Design review of a minibinder against cytochrome c

The target is a cytochrome c from Alphaproteobacteria, a member of a family of heme proteins known for carrying electrons.

Target sequence: MRFFALTLAVFALFLTSARAETFPVIDNPTVLKECGECHMAFPPQTLTRAVWTQMINGLSDHFGEDASLDPKVAAEVLNYHLANASDVSDTRAAMKWTSDTPFIRLTEGPRFKEKHGGCSQSVWDDPKVKSKANCLACHATMQKDGSTEADIRFLPNDAQSQCNGLGAFGAFMDRMFQ

The site combines a hydrophobic helical surface, made largely of phenylalanine and methionine from both ends of the target chain, with a neighboring patch rich in lysine and arginine. The binder is a 63-residue minibinder.

Starting sequence: MVTKKEVDDFIEFTYKNLSPGLAEDFFDLFGAFYKNGKLYFESKESAKALYEFMELFVEKRKA

Every structure and outcome described here is computed, and none has been measured.

In the starting model, binder residues F10, F13, L18, F26, F53 and F57 cover the target helix bearing F169, F172, M176 and F177. Binder D25 forms salt bridges with target K96, R111 and K115, and binder D28 with target R19, R92 and K96. Each variant is made from, and compared with, the best design so far, called the reference.

The F10I variant is predicted to bind the target about as well as the reference. Binder F10, in the first helix, rests against target M176, which the smaller isoleucine only grazes. Close packing at this spot seems to matter little, and the starting design remains the reference.

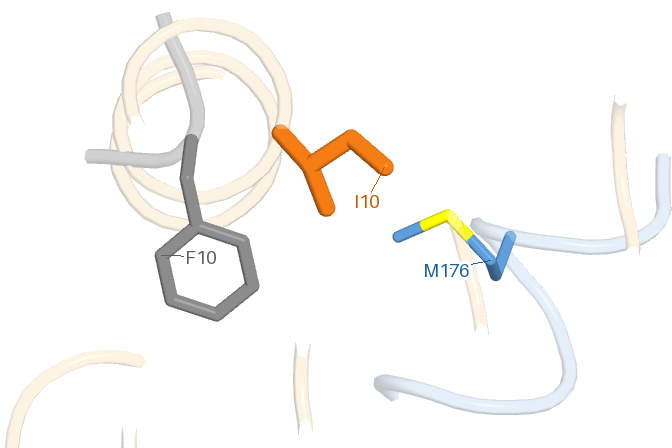
F10I beside target M176, with the old side chain in gray, the new one in orange and the target in blue. Dashes in these pictures mark polar contacts in a single prediction; the discussion ignores those that don't recur across predictions.

F13L+L29Y+F33R+F57Y, applied to this binder, yields predicted binding roughly equivalent to the reference's. In a shifted pose, binder L13 keeps target M176 but gives up F172 and R175, while binder position 29 trades target F14 for F169. Binder R33 gains a salt bridge to target D90, and binder Y57 a hydrogen bond to the backbone of target M176. Gains and losses may cancel, and none of the replacements is kept.

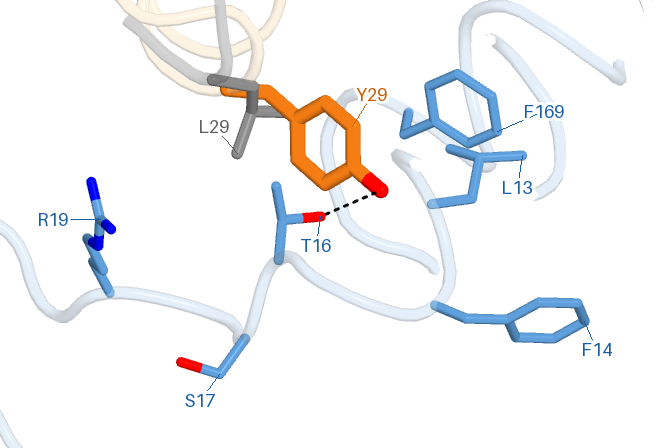
L29Y with target L13, F14, R19 and F169.

F26W+L29I+F57W: a better binder, by prediction. In the binder's second helix, W26 keeps the phenylalanine's contacts with target F169 and F172 and also reaches V10, M173 and M176. Binder I29 touches target L13 as well as F14, and binder W57 stays on target M176. The larger ring at position 26 plausibly fills the hydrophobic surface more completely, though its contribution is not isolated. This variant becomes the reference.

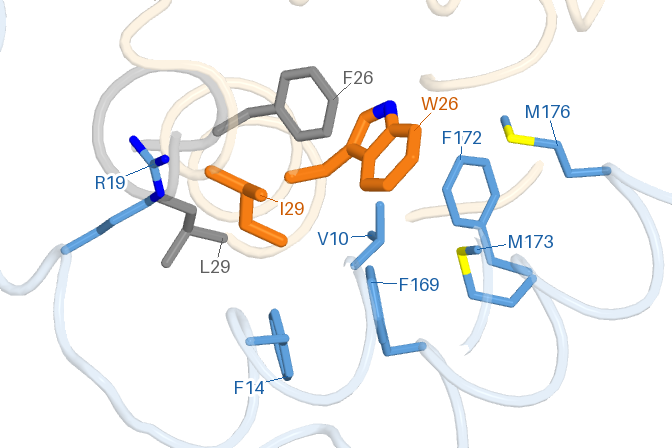
F26W and L29I among target V10, F14, F169, F172, M173 and M176.

Should the binder carry G21A+L56E+K60Y, its affinity for the target is expected to fall. Binder A21 sits closer to target E114 and K115 than the glycine does, and binder Y60 adds target F177 to the lysine's contact with F3. However, binder E56 puts a charge against hydrophobic target L6, which the leucine only brushes, and binder E24 loses its salt bridge to target K115. Either could outweigh the added packing, and the reference stands.

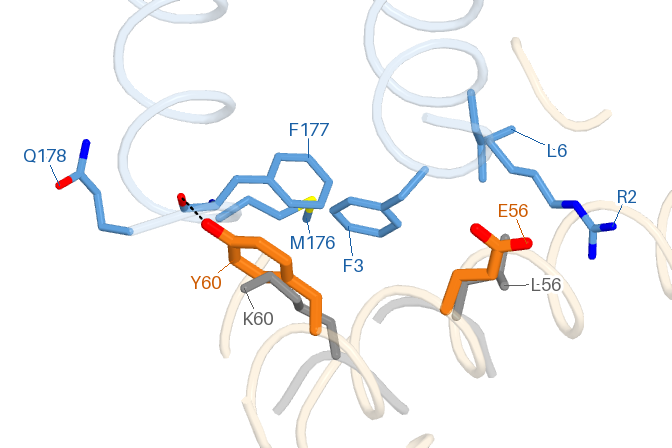
K60Y and L56E near target F3, L6 and F177.

For the L18E+E24A+F53A+R61S variant, we'd expect binding to be far weaker than the reference's. Binder F53, in the third helix, lies against target L6, M176 and F177, whereas alanine scarcely reaches F177. Binder A24 cannot keep the glutamate's salt bridges to target R111 and K115, and binder S61 gives up only a faint contact. The pose moves, and although binder E18 pairs with target R175, that apparently cannot repay the lost ring and charge pairs. The variant is set aside.

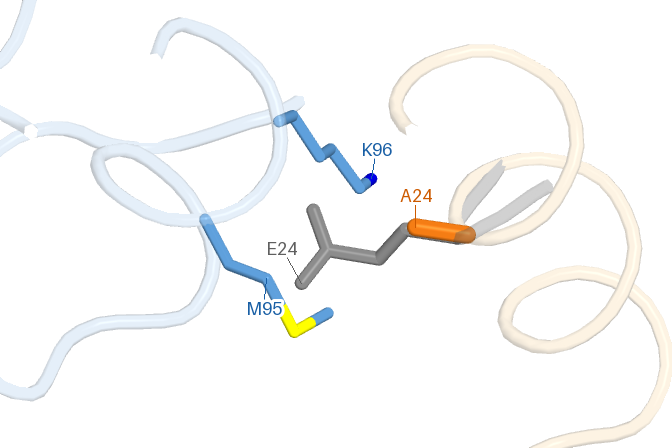
E24A near target M95 and K96, with the old binder laid onto the new pose.

In this binder, K60Y boosts predicted binding. The lysine, near the end of the third helix, leans on target F3. In a shifted pose, the tyrosine lies against target F177 and Q178 and hydrogen-bonds to their backbone. A ring with a polar tip seems well suited to this chain end, which offers both an aromatic side chain and backbone partners. K60Y is carried forward, and its effect alone suggests that the earlier loss came from G21A, L56E or both.

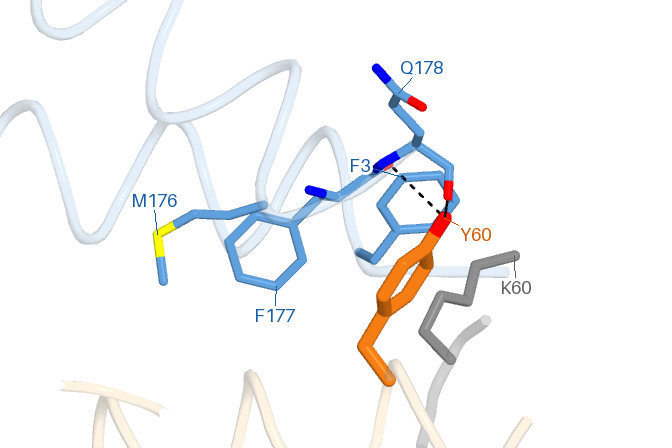
K60Y with target F3, M176, F177 and Q178.

Against this target, the Y34F variant is modelled as a worse binder than the reference. Binder Y34, on the first strand, only skims target M95, and phenylalanine makes no lasting contact. The contacts do not explain why removing the hydroxyl should matter. The tyrosine stays.

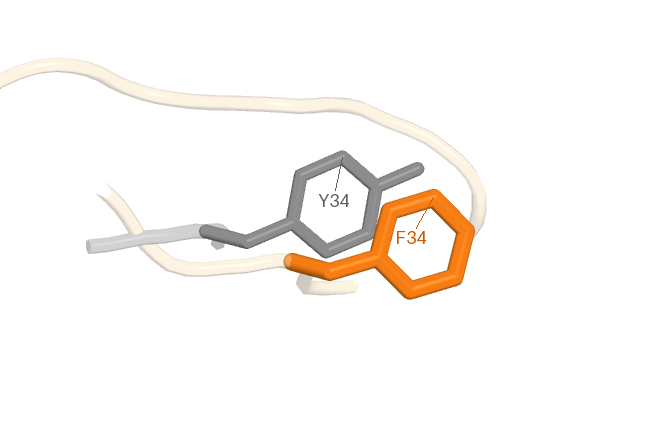
Y34F, with no target residue close enough to be drawn.

L22R+A32G+K35Y+F53H yields a far looser binder in the prediction. In the reference, binder L22 touches target E114 and F169, binder F53 sits on target M173, M176 and F177, and binder A32 and K35 make polar contacts with target R92 and D90, respectively. The variant cannot be placed reliably, so its contacts are unknown. Putting polar side chains at positions 22 and 53 is a plausible cause, though the strand replacements may contribute. None is kept.

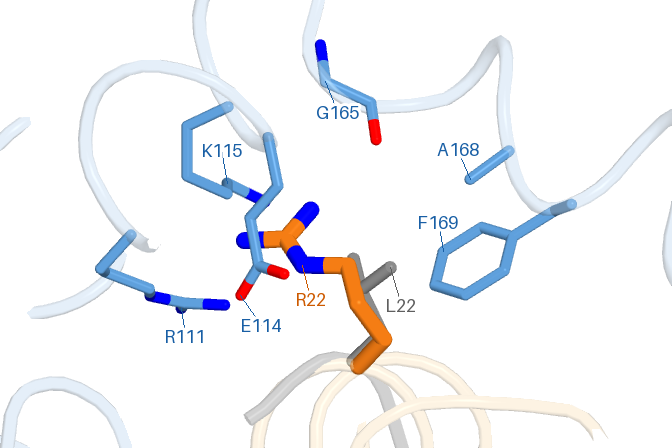
L22R near target R111, E114, K115 and F169, with the variant laid onto the reference pose.

G21A+D28E+L56E: a much worse binder, as computed. The pose shifts, and binder position 21 exchanges a backbone hydrogen bond to target R111 for packing against E114 and K115. Binder E28 retains the aspartate's salt bridge to target K96 but not to R92. Binder position 56, previously just within reach of target F177, again sets a carboxylate against target L6. G21A and L56E have now appeared together in two unfavorable variants, and the reference is unchanged.

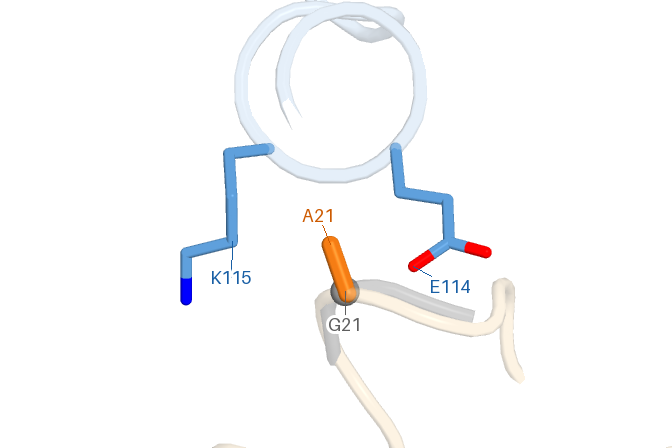
G21A beside target E114 and K115, with the old binder laid onto the new pose.

Should the binder carry G21A+D28E+F33R+A49N, its predicted affinity will rise. Here binder A21 nestles against target K96 and R111, while binder E28 keeps the salt bridges to target R92 and K96 and adds a backbone hydrogen bond to R19. Binder R33 lies against target R92, as the phenylalanine does, despite their like charges. Binder position 49 has no lasting target contact before or after.

No single replacement can take the credit, and all four enter the reference. Since G21A and D28E are acceptable in this company, L56E becomes the likeliest culprit in the variants that contained it, although it has not been tested alone.

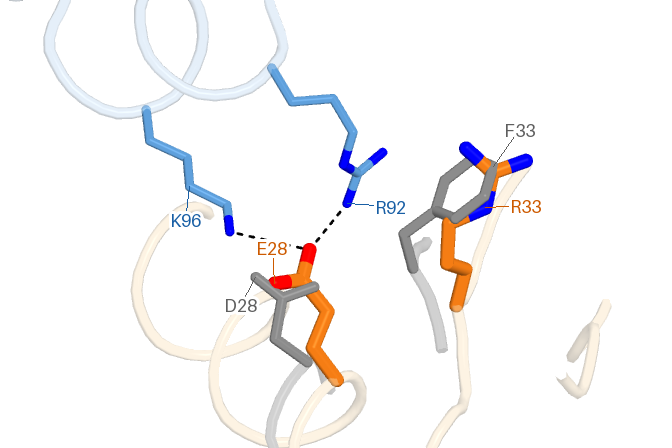
D28E and F33R with target R92 and K96.

For the E28R+G31N+E42N+Y60F variant, we'd expect much weaker binding than the reference's. No dependable pose emerges, so only the old contacts offer clues. E28R reverses a charge facing target R92 and K96, E42N removes the charge paired with target R19, and G31N adds a side chain near that same arginine. Y60F removes the hydroxyl that probably bonds to the backbone of target F177. Poorer charge matching is a reasonable explanation, and the variant is dropped.

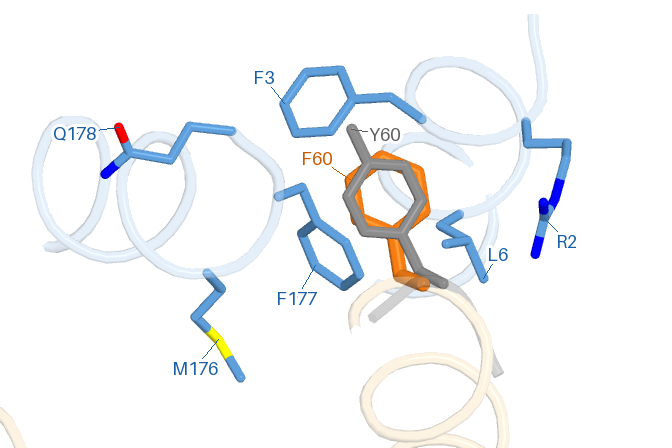
Y60F near target F3, F177 and Q178, with the variant laid onto the reference pose.

In this binder, S19H+E59W+Y60V sharply reduces modelled binding. In the reference, binder S19 hydrogen-bonds from a loop to target E114, binder Y60 covers target F177 and Q178, and binder E59 makes no consistent contact. The variant's placement is uncertain. Valine lacks the tyrosine's reach and hydroxyl, and histidine may fit poorly in the serine's place, but these effects cannot be separated. The reference is retained.

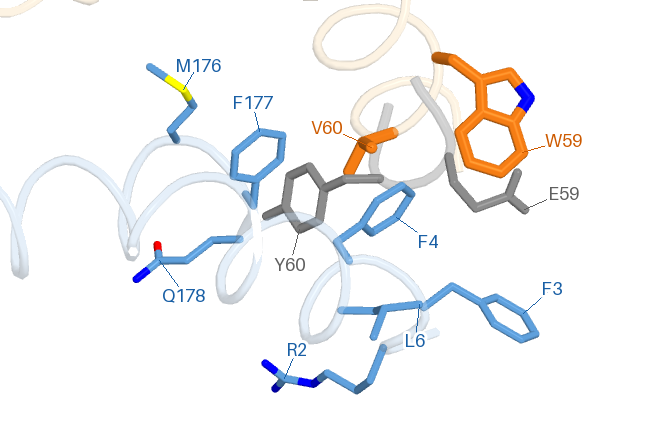
Y60V and E59W near target R2, F3, F177 and Q178.

The D25E variant is predicted to be a far worse binder of the target than the reference. Binder D25, in the second helix, pairs with target K96, R111 and K115. Glutamate keeps the bridges to R111 and K115 but merely touches K96. The pose also shifts, taking binder T14 and N17 off target F172. Because the charge is unchanged, the extra methylene appears to be the problem, suggesting that this basic cluster needs the carboxylate at a particular distance. Aspartate stays.

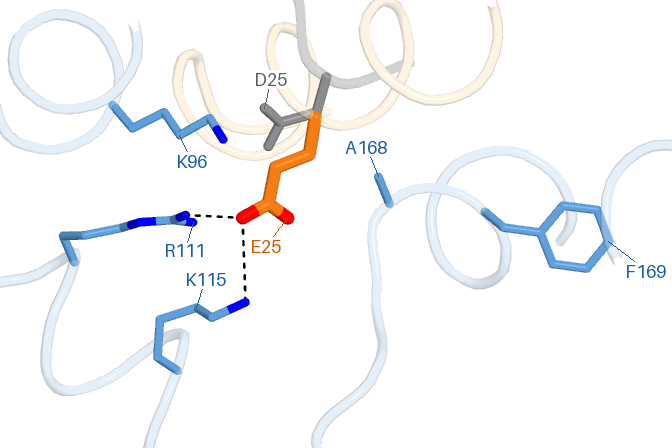
D25E among target K96, R111, K115 and F169.

L22V+D25A+E28F+A63D, applied to this binder, yields far looser computed binding. The model finds no trustworthy arrangement for the complex. D25A and E28F remove the acids that pair with target R92, K96, R111 and K115, which is probably the main cost. L22V also shortens a side chain lying on target E114 and F169, and A63D alters the binder's terminus, which barely reaches target R2. Nothing is carried forward.

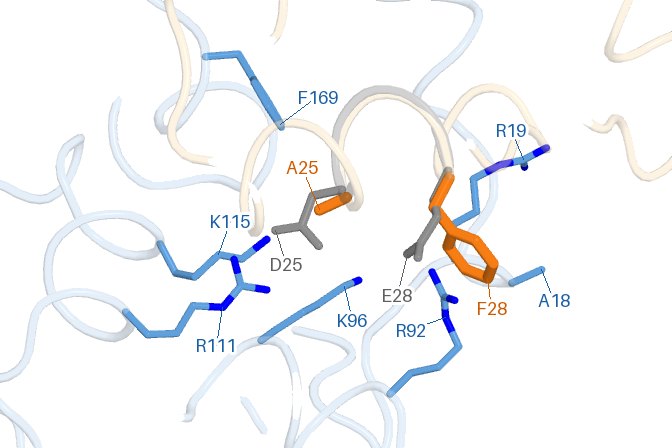
D25A and E28F near target R19, R92, K96, R111 and K115, with the variant laid onto the reference pose.

I29E: a far worse binder, according to the model. Binder I29 packs against target F14 and F169 and makes a backbone hydrogen bond to R19. Of these, glutamate keeps only F14, and the pose moves. The likely penalty is a charge placed against an aromatic surface, which fits the tolerance of uncharged leucine and tyrosine here in earlier designs. Isoleucine is kept.

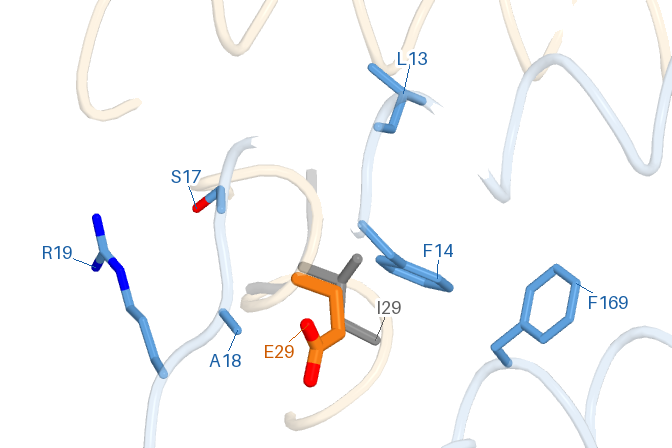
I29E with target L13, F14, R19 and F169.

Should the binder carry D25K, its affinity is expected to fall steeply. The variant has no reliable pose, but lysine would bring a positive charge to where the aspartate pairs with target K96, R111 and K115. Together with D25E, this suggests that binder position 25 needs both a negative charge and a short side chain. The replacement is not adopted.

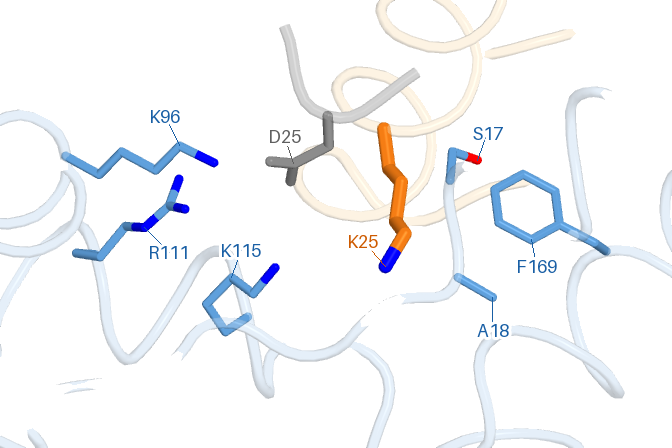
D25K facing target K96, R111 and K115.

The best design overall carries G21A+F26W+D28E+L29I+F33R+A49N+F57W+K60Y. It is predicted to bind far better than the starting design, and its interface is modelled with confidence.

Final sequence: MVTKKEVDDFIEFTYKNLSPALAEDWFEIFGARYKNGKLYFESKESAKNLYEFMELWVEYRKA

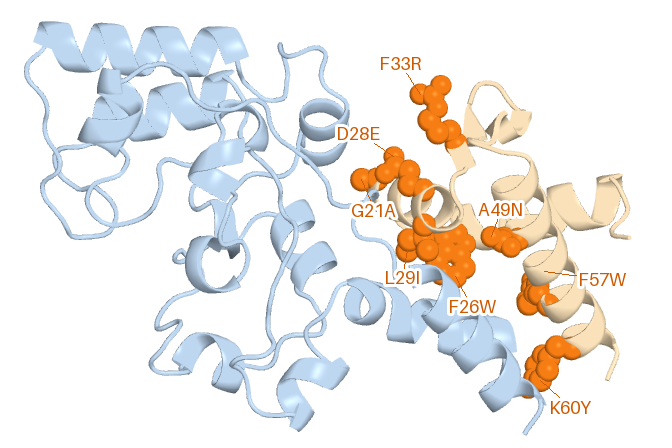
The whole final complex, with the target in pale blue, the binder in pale orange and the side chains that differ from the start as orange spheres.

The predictions favor a binder that covers the target's hydrophobic surface with large nonpolar side chains. Binder W26 spans target F169, F172, M173 and M176, binder I29 meets target F14 and F169, and binder F53 and W57 cover target M176 and F177. Binder F13, L18 and L22 extend this face, while position 10 accepts either phenylalanine or isoleucine. At binder position 60, tyrosine is favored over lysine, offering both packing and a hydrogen bond at the target's C-terminus.

Along the basic patch, the predictions favor well-placed acids: aspartate specifically at binder position 25, facing target K96, R111 and K115, and glutamate or aspartate at binder position 28, facing target R92 and K96. Single replacements argue against lengthening or reversing the charge of binder D25, putting an acid at position 29 and, for unclear reasons, removing the hydroxyl of binder Y34. Less directly, the combined variants argue against an acid at binder position 56, a small or polar residue at 53, and the loss of the acid at 28.